# Mutational analysis of a minibinder against an HMA domain-containing protein

The target was an HMA domain-containing protein from Actinomycetota.

Target sequence: MNAKRQMKVGRETSEVTYIVLNMDSDHSETTVSDRLLANPGVDAVVVDLERKGVTVRGQHLDVLALRASIESVGYQAA

Starting binder sequence: PDLRRYRAALERARTPEEVHAVLMHILQELVRDHRAKAAEVEREIPDPARRRAVLLAVEAGYQQVFEEILEMAEEAREEIRRRAQ

In silico complex, binder last:
Amino acid sequence: MNAKRQMKVGRETSEVTYIVLNMDSDHSETTVSDRLLANPGVDAVVVDLERKGVTVRGQHLDVLALRASIESVGYQAA
Amino acid sequence: PDLRRYRAALERARTPEEVHAVLMHILQELVRDHRAKAAEVEREIPDPARRRAVLLAVEAGYQQVFEEILEMAEEAREEIRRRAQ
């Protein structure tokens, strides 16, 4: 995937990817995606169920709050 | 995270199913390691601004590790395909 697209901007994060375990069906994908889309600044969520990756795109993303959102619906995020 | 150990485990896998099983175990360990590191930072850095900055750096570091592990797993799958020919 990506080189260093996010690390450099502590003030303005526009993309972040999480590893989300136990995400193994369309229902878990929808649940995580919907919760993340409810966060301020989120424009899109892309899920890769095979690799357990969830990519969030937007503006001024709060990376720590997004992790907490994933955990709030019962999944463990790396 | 110990990337050399992860690479060795993936390279020992002999079938795509074994690669997947090893990968899942590695990711579970990675999640546990990340959470432990974040908890350590929460305990040890009292200044909120500095603590947040360190947590963000930890996030970025684990994202890089995740990407490297996925590449290693794909390389392992490719090697298995070559041996099957």
């Amino acid at each position: 995937m990506n080189a260093k697209r996010q690390m450099k901007v502590g003030r303005e994060t526009s993309e972040v990817t999480y590893i989300v375990l136990n995400m193994d069906s369309d229902h878990s994908e929808t649940t995580v995606s919907d919760r993340l889309l409810a966060n301020p600044g989120v424009d899109a969520v892309v899920v890769d169920l095979e690799r357990k990756g969830v990519t969030v795109r937007g503006q001024h993303l709060d990376v720590l709050a997004l992790r907490a959102s994933i955990e709030s619906v019962g999944y463990q995020a790396a | 995270p110990d990337l050399r150990r992860y690479r060795a485990a993936l390279e020992r896998a002999r079938t795509p199913e074994e690669v997947h099983a090893v990968l899942m175990h590695i990711l579970q360990e990675l999640v546990r390691d990340h959470r432990a590191k974040a908890a350590e930072v929460e305990r040890e850095i009292p200044d909120p601004a500095r603590r947040r900055a360190v947590l963000l750096a930890v996030e970025a570091g684990y994202q890089q590790v995740f990407e490297e592990i996925l590449e290693m797993a794909e390389e392992a799958r490719e090697e298995i395909r070559r041996r099957a020919q």

All structures and effects described here came from computational prediction rather than measurement, and real binding may differ.

## 1. R52M

The binder mutation R52M weakened predicted binding, and the starting design remained the current lead. In binder helix 3, R52 had formed a salt bridge with target D62 and rested against target L64. The mutant could not be placed reliably on the target. Methionine is long and flexible but uncharged, so the loss of the salt bridge was a likely cause.

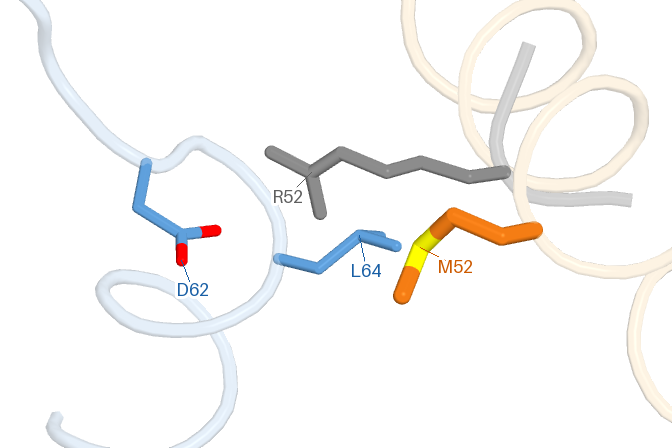
R52M beside target D62 and L64, with the old side chain in gray, the new one in orange and target residues in blue. In every panel, a dashed line is a polar contact in that particular model; only those that persist from model to model count as bonds in the text.

## 2. A53E and R77D

Together, A53E and R77D gave stronger predicted binding, and both were carried forward. Position 53 in binder helix 3 made no consistent target contact before or after. Further along that helix, R77 had placed a positive charge near target R51, whereas D77 formed a salt bridge with it, despite lying near the negatively charged target E50. Binder V31 also gained contact with target I19, and binder F66 with target A78. Turning repulsion into attraction plausibly helped, although neither mutation was tested alone.

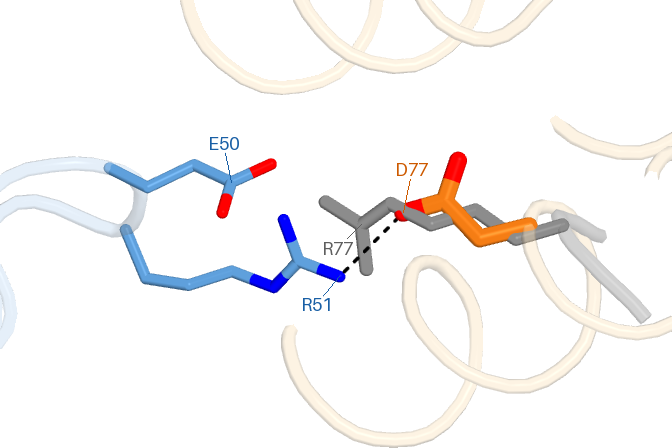
R77D near target E50 and R51, with the earlier binder superimposed on the new pose.

## 3. V31I and E74N

The V31I/E74N mutant showed little change in predicted binding and was not kept. In binder helix 2, the larger I31 still touched target L21 and A78 but exchanged target I19 for A77. In helix 3, the neutral N74 made a hydrogen bond to target R51 in place of a salt bridge. Binder M24 gained contact with target L21, while binder H34 and E59 lost their packing against target A78 and V63, respectively. These gains and losses may have offset one another.

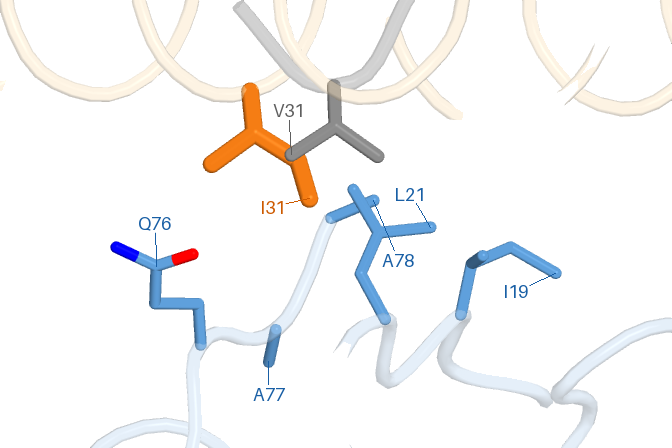
V31I among target I19, L21, Q76, A77 and A78.

## 4. L56F and D77M

With L56F and D77M, predicted binding was much weaker, and the current lead stood. In binder helix 3, L56 had lain against target L64, and D77 had paired with target R51. No dependable binding arrangement emerged for the mutant. The aromatic ring may have crowded the interface, and methionine could not preserve the salt bridge, but the two effects were not separated.

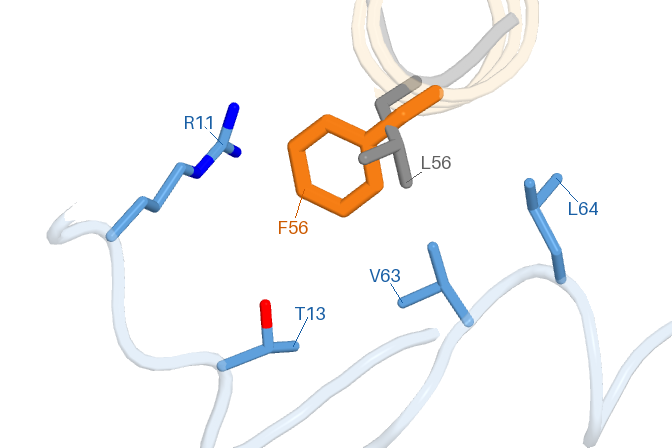
L56F with target R11, T13, V63 and L64.

## 5. L23Q

L23Q left predicted binding about the same and was not retained. L23, in binder helix 2, had only grazed target R51, and the polar glutamine found no regular partner. The binder shifted, separating its M24 from target K52 and its L27 and V31 from target I19. Those contacts appeared dispensable in this background.

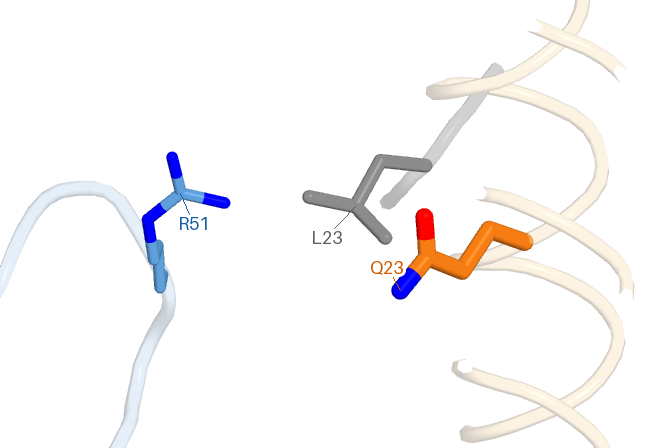
L23Q next to target R51.

## 6. L27A and E67K

Combining L27A with E67K made no appreciable difference to predicted binding, so neither was adopted. L27 in binder helix 2 had touched target I19 and L21, whereas the shorter alanine reached only I19. Position 67 in helix 3 had no persistent target contact with either charge. As the pose moved, binder V31 lost target I19 and binder H34 lost target A78. A large side chain at binder position 27 therefore seemed unnecessary.

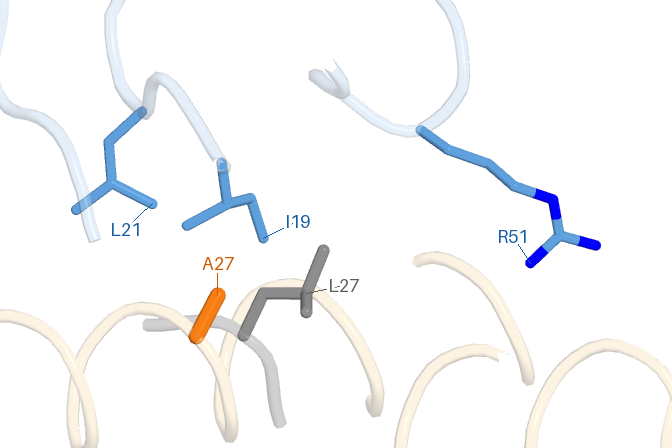
L27A with target I19, L21 and R51.

## 7. R35S

The R35S mutant had weaker predicted binding than the current lead and was discarded. R35 in binder helix 2 had formed a salt bridge with target E71, but the short, neutral serine made no lasting contact. The binder repositioned, bringing its V31 against target Q76 while its M24 left target K52 and its L27 and V31 left target I19. Because L23Q had shed the same packing without penalty, the missing salt bridge was the likelier explanation.

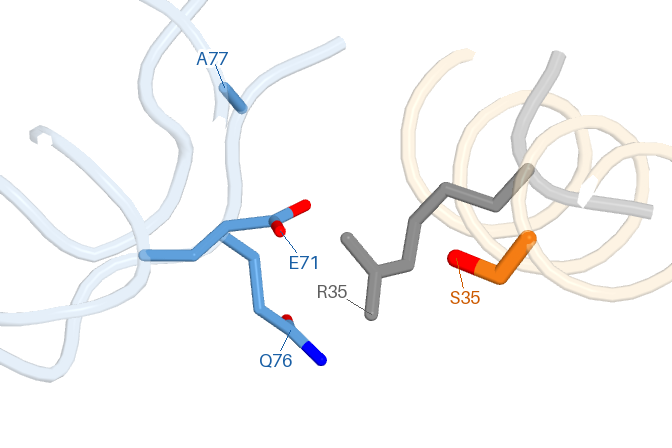
R35S near target E71, Q76 and A77.

## 8. V31M

V31M strengthened predicted binding and joined A53E and R77D in the current lead. In binder helix 2, valine had contacted target I19, L21 and A78. Methionine retained L21 and A78, and binder H34 no longer packed against target A78. The contacts alone did not explain the gain. A flexible, unbranched side chain may have fitted this nonpolar patch better than the β-branched valine or isoleucine.

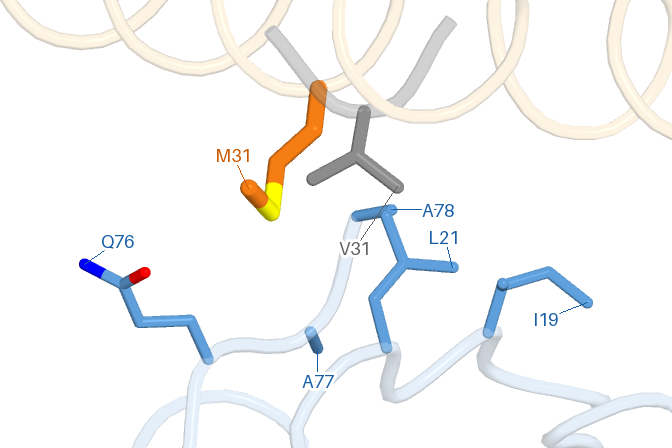
V31M among target I19, L21, Q76, A77 and A78.

## 9. H20R and H34Q

Introducing H20R and H34Q made predicted binding far weaker, and the pair was dropped. Both histidines lay in binder helix 2 and met the target only lightly, H20 at target E50 and H34 at target R67 and A78. The mutant's position on the target was uncertain. Such faint contacts did not account for the loss, and this mutant could not show which mutation was responsible.

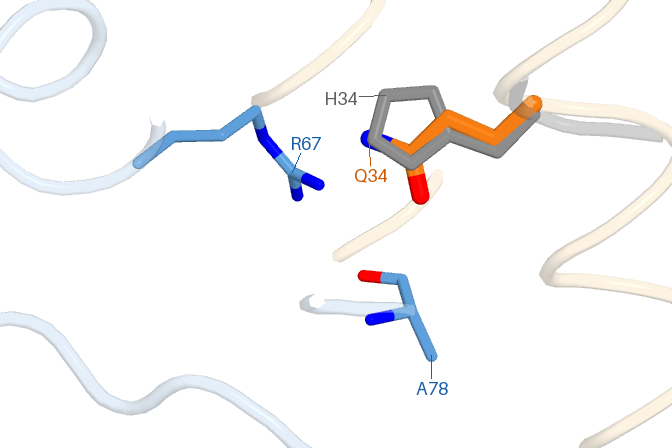
H34Q near target R67 and A78, with the mutant superimposed on the earlier design's pose.

## 10. Q63K

Q63K greatly weakened predicted binding, leaving the current lead in place. Q63 in binder helix 3 had brushed target V16 and T17, and no reliable complex was obtained with lysine. A longer, positively charged side chain may have been poorly accommodated against these uncharged strand residues.

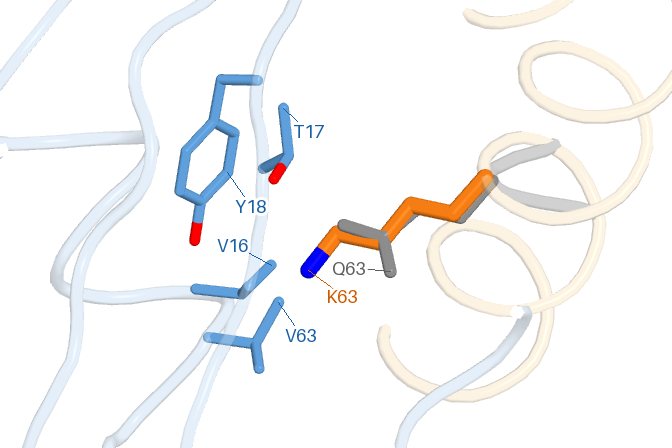
Q63K with target V16, T17, Y18 and V63, with the mutant overlaid on the earlier design's pose.

## 11. H34Q and F66A

For the H34Q/F66A mutant, predicted binding was much weaker, and the current lead was unchanged. Binder H34 had lightly touched target R67 and A78, while F66 in binder helix 3 had rested against target A78. The new contacts could not be assigned with confidence. H34Q was shared with mutant 9, which cast suspicion on it, but the effect of removing the phenyl ring remained unresolved.

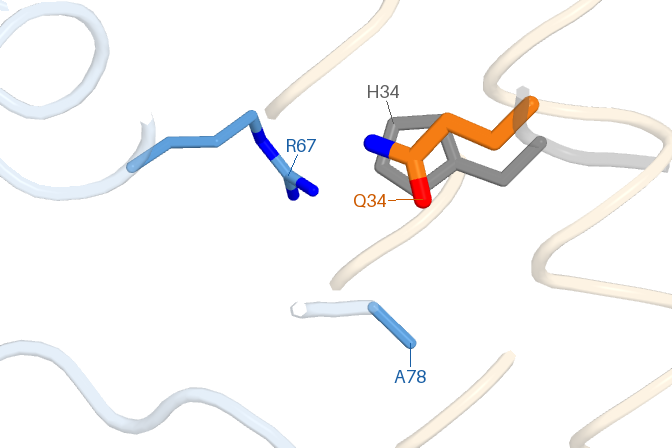
H34Q beside target R67 and A78.

## 12. E18Q and K37I

E18Q together with K37I produced far weaker predicted binding and was set aside. Neither original residue, both in binder helix 2, had consistently touched the target, yet the mutant lacked a well-defined pose. The contacts offered no explanation. Removing these charges might have affected the binder's own helices.

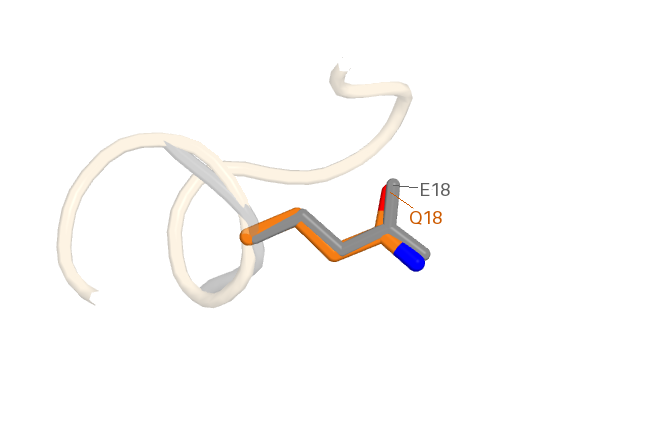
E18Q with the mutant overlaid on the earlier design's pose and no target residue close enough to be drawn.

## 13. G61I and Q64E

After G61I and Q64E were introduced, predicted binding was essentially unchanged, and neither was kept. Neither position in binder helix 3 engaged the target consistently before or after mutation. The added bulk and negative charge were probably tolerated because they lay outside the contact surface.

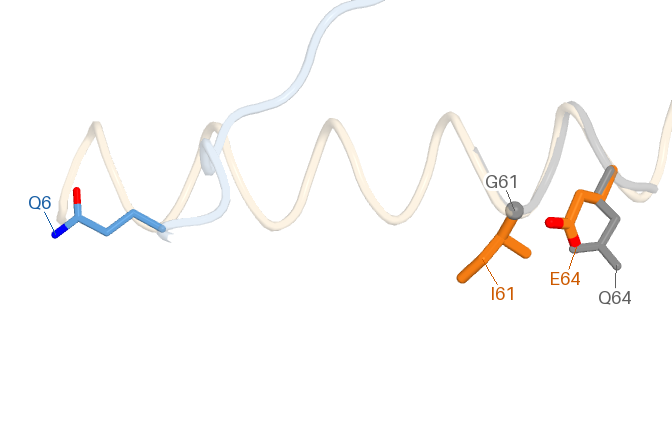
G61I and Q64E with target Q6.

## 14. H34Q

H34Q alone made predicted binding much weaker and was not carried forward. Binder H34 had made only glancing contact with target R67 and A78, but with glutamine the binder could not be positioned reliably. This mutation was thus sufficient to account for the losses in mutants 9 and 11. Glutamine can also form hydrogen bonds, so the shape or bonding geometry of the histidine ring may have mattered.

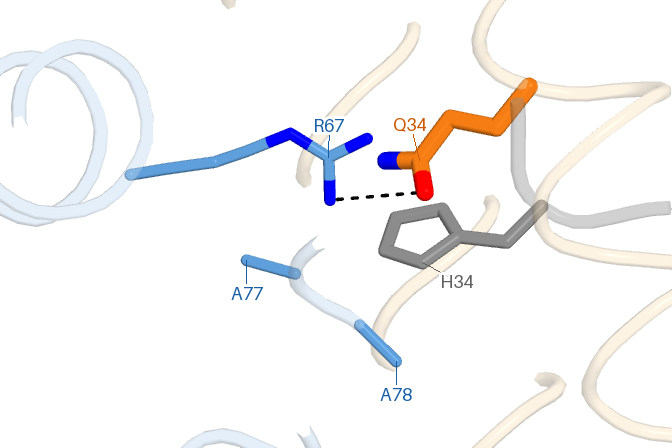
H34Q with target R67, A77 and A78.

## 15. H20R

With H20R alone, predicted binding was far weaker, and the current lead was retained. Binder H20 had just reached target E50, and the mutant yielded no trustworthy pose. Each mutation in mutant 9 was therefore damaging by itself. Although arginine might have been expected to pair with the glutamate, its length or its charge, close to target R51, may have been unsuitable.

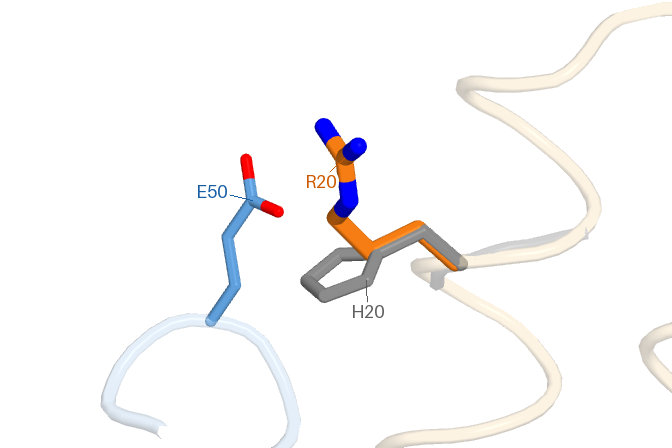
H20R near target E50, with the mutant superimposed on the earlier design's pose.

## 16. L27A and F66A

Pairing L27A with F66A gave much stronger predicted binding, and this mutant became the current lead. Binder A27 kept the leucine's contacts with target I19 and L21, while binder position 66 switched from target A78 to I19. Binder E59 gained packing against target L64 and R67, and binder E74 lay against target R51 instead of forming a salt bridge with it.

Trimming both large side chains may have let helices 2 and 3 settle more closely around target I19. Neither mutation was tested alone, so the gain belonged to the pair. L27A had brought no benefit alongside E67K in an earlier lead, and any benefit of F66A in mutant 11 could have been masked by H34Q.

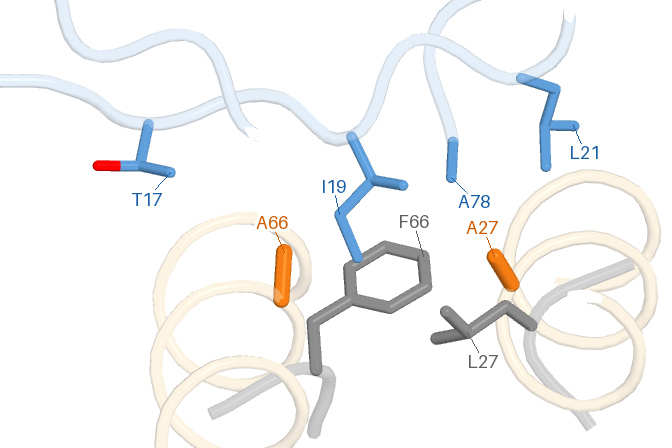
L27A and F66A with target T17, I19, L21 and A78.

## 17. A27R and A66L

The A27R/A66L mutant showed much weaker predicted binding and was rejected. Both binder alanines had contacted target I19, with A27 also touching target L21, and their replacement left no credible pose. Arginine would have brought bulk and charge to a nonpolar patch, and leucine would have added further bulk. The result was consistent with a close fit here, although it did not single out either mutation.

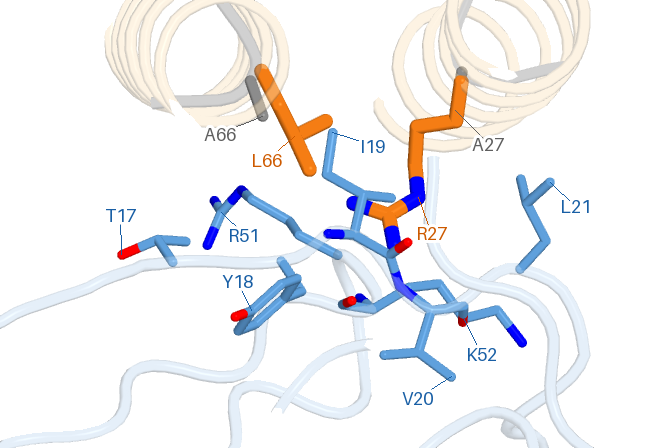
A27R and A66L near target T17, I19, L21, R51 and neighbouring residues, with the mutant overlaid on the earlier design's pose.

## Final design

The best design was mutant 16, which carried L27A, V31M, A53E, F66A and R77D. Its predicted binding was much stronger than that of the starting design, and its interface was modelled with confidence.

Final binder sequence: PDLRRYRAALERARTPEEVHAVLMHIAQELMRDHRAKAAEVEREIPDPARRREVLLAVEAGYQQVAEEILEMAEEADEEIRRRAQ

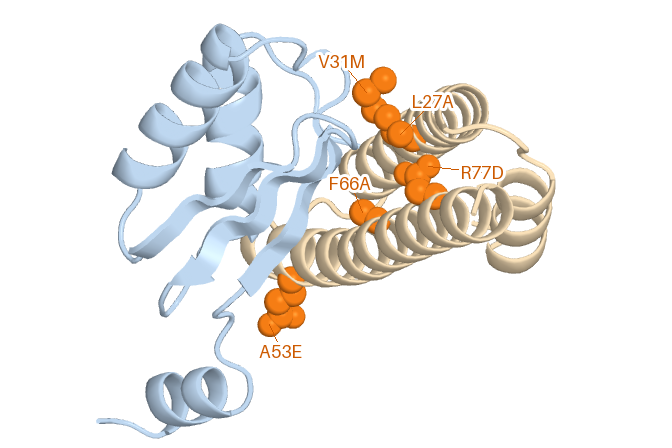
The final complex, with the target in pale blue, the binder in pale orange and side chains that differ from the start as orange spheres.

## What the predictions favored

The predictions favored a close, nonpolar fit over target I19, L21 and A78. This came from paired alanines at binder positions 27 and 66 and a flexible methionine at 31, supported by binder L30 against target A78 and binder L70 against target I19 and R51.

Around this patch, complementary charges were preferred. Binder R52 paired with target D62, binder E59 with target R67, and binder D77 with target R51, while binder L56 covered target L64. Arginine was also favored over serine at binder position 35, although its salt bridge with target E71 was not among the final contacts.

Some lightly contacting polar residues were best preserved. In the final model, binder H20 hydrogen-bonded to the backbone of target E50, binder H34 hydrogen-bonded to target R67, and binder Q63 lay against target V16 and V63.

The predictions disfavored the binder mutations H20R, H34Q and Q63K, as well as removing the charge of R35 or R52. They also disfavored the pairs L56F/D77M and E18Q/K37I, and filling the space over target I19 with large side chains at both binder positions 27 and 66.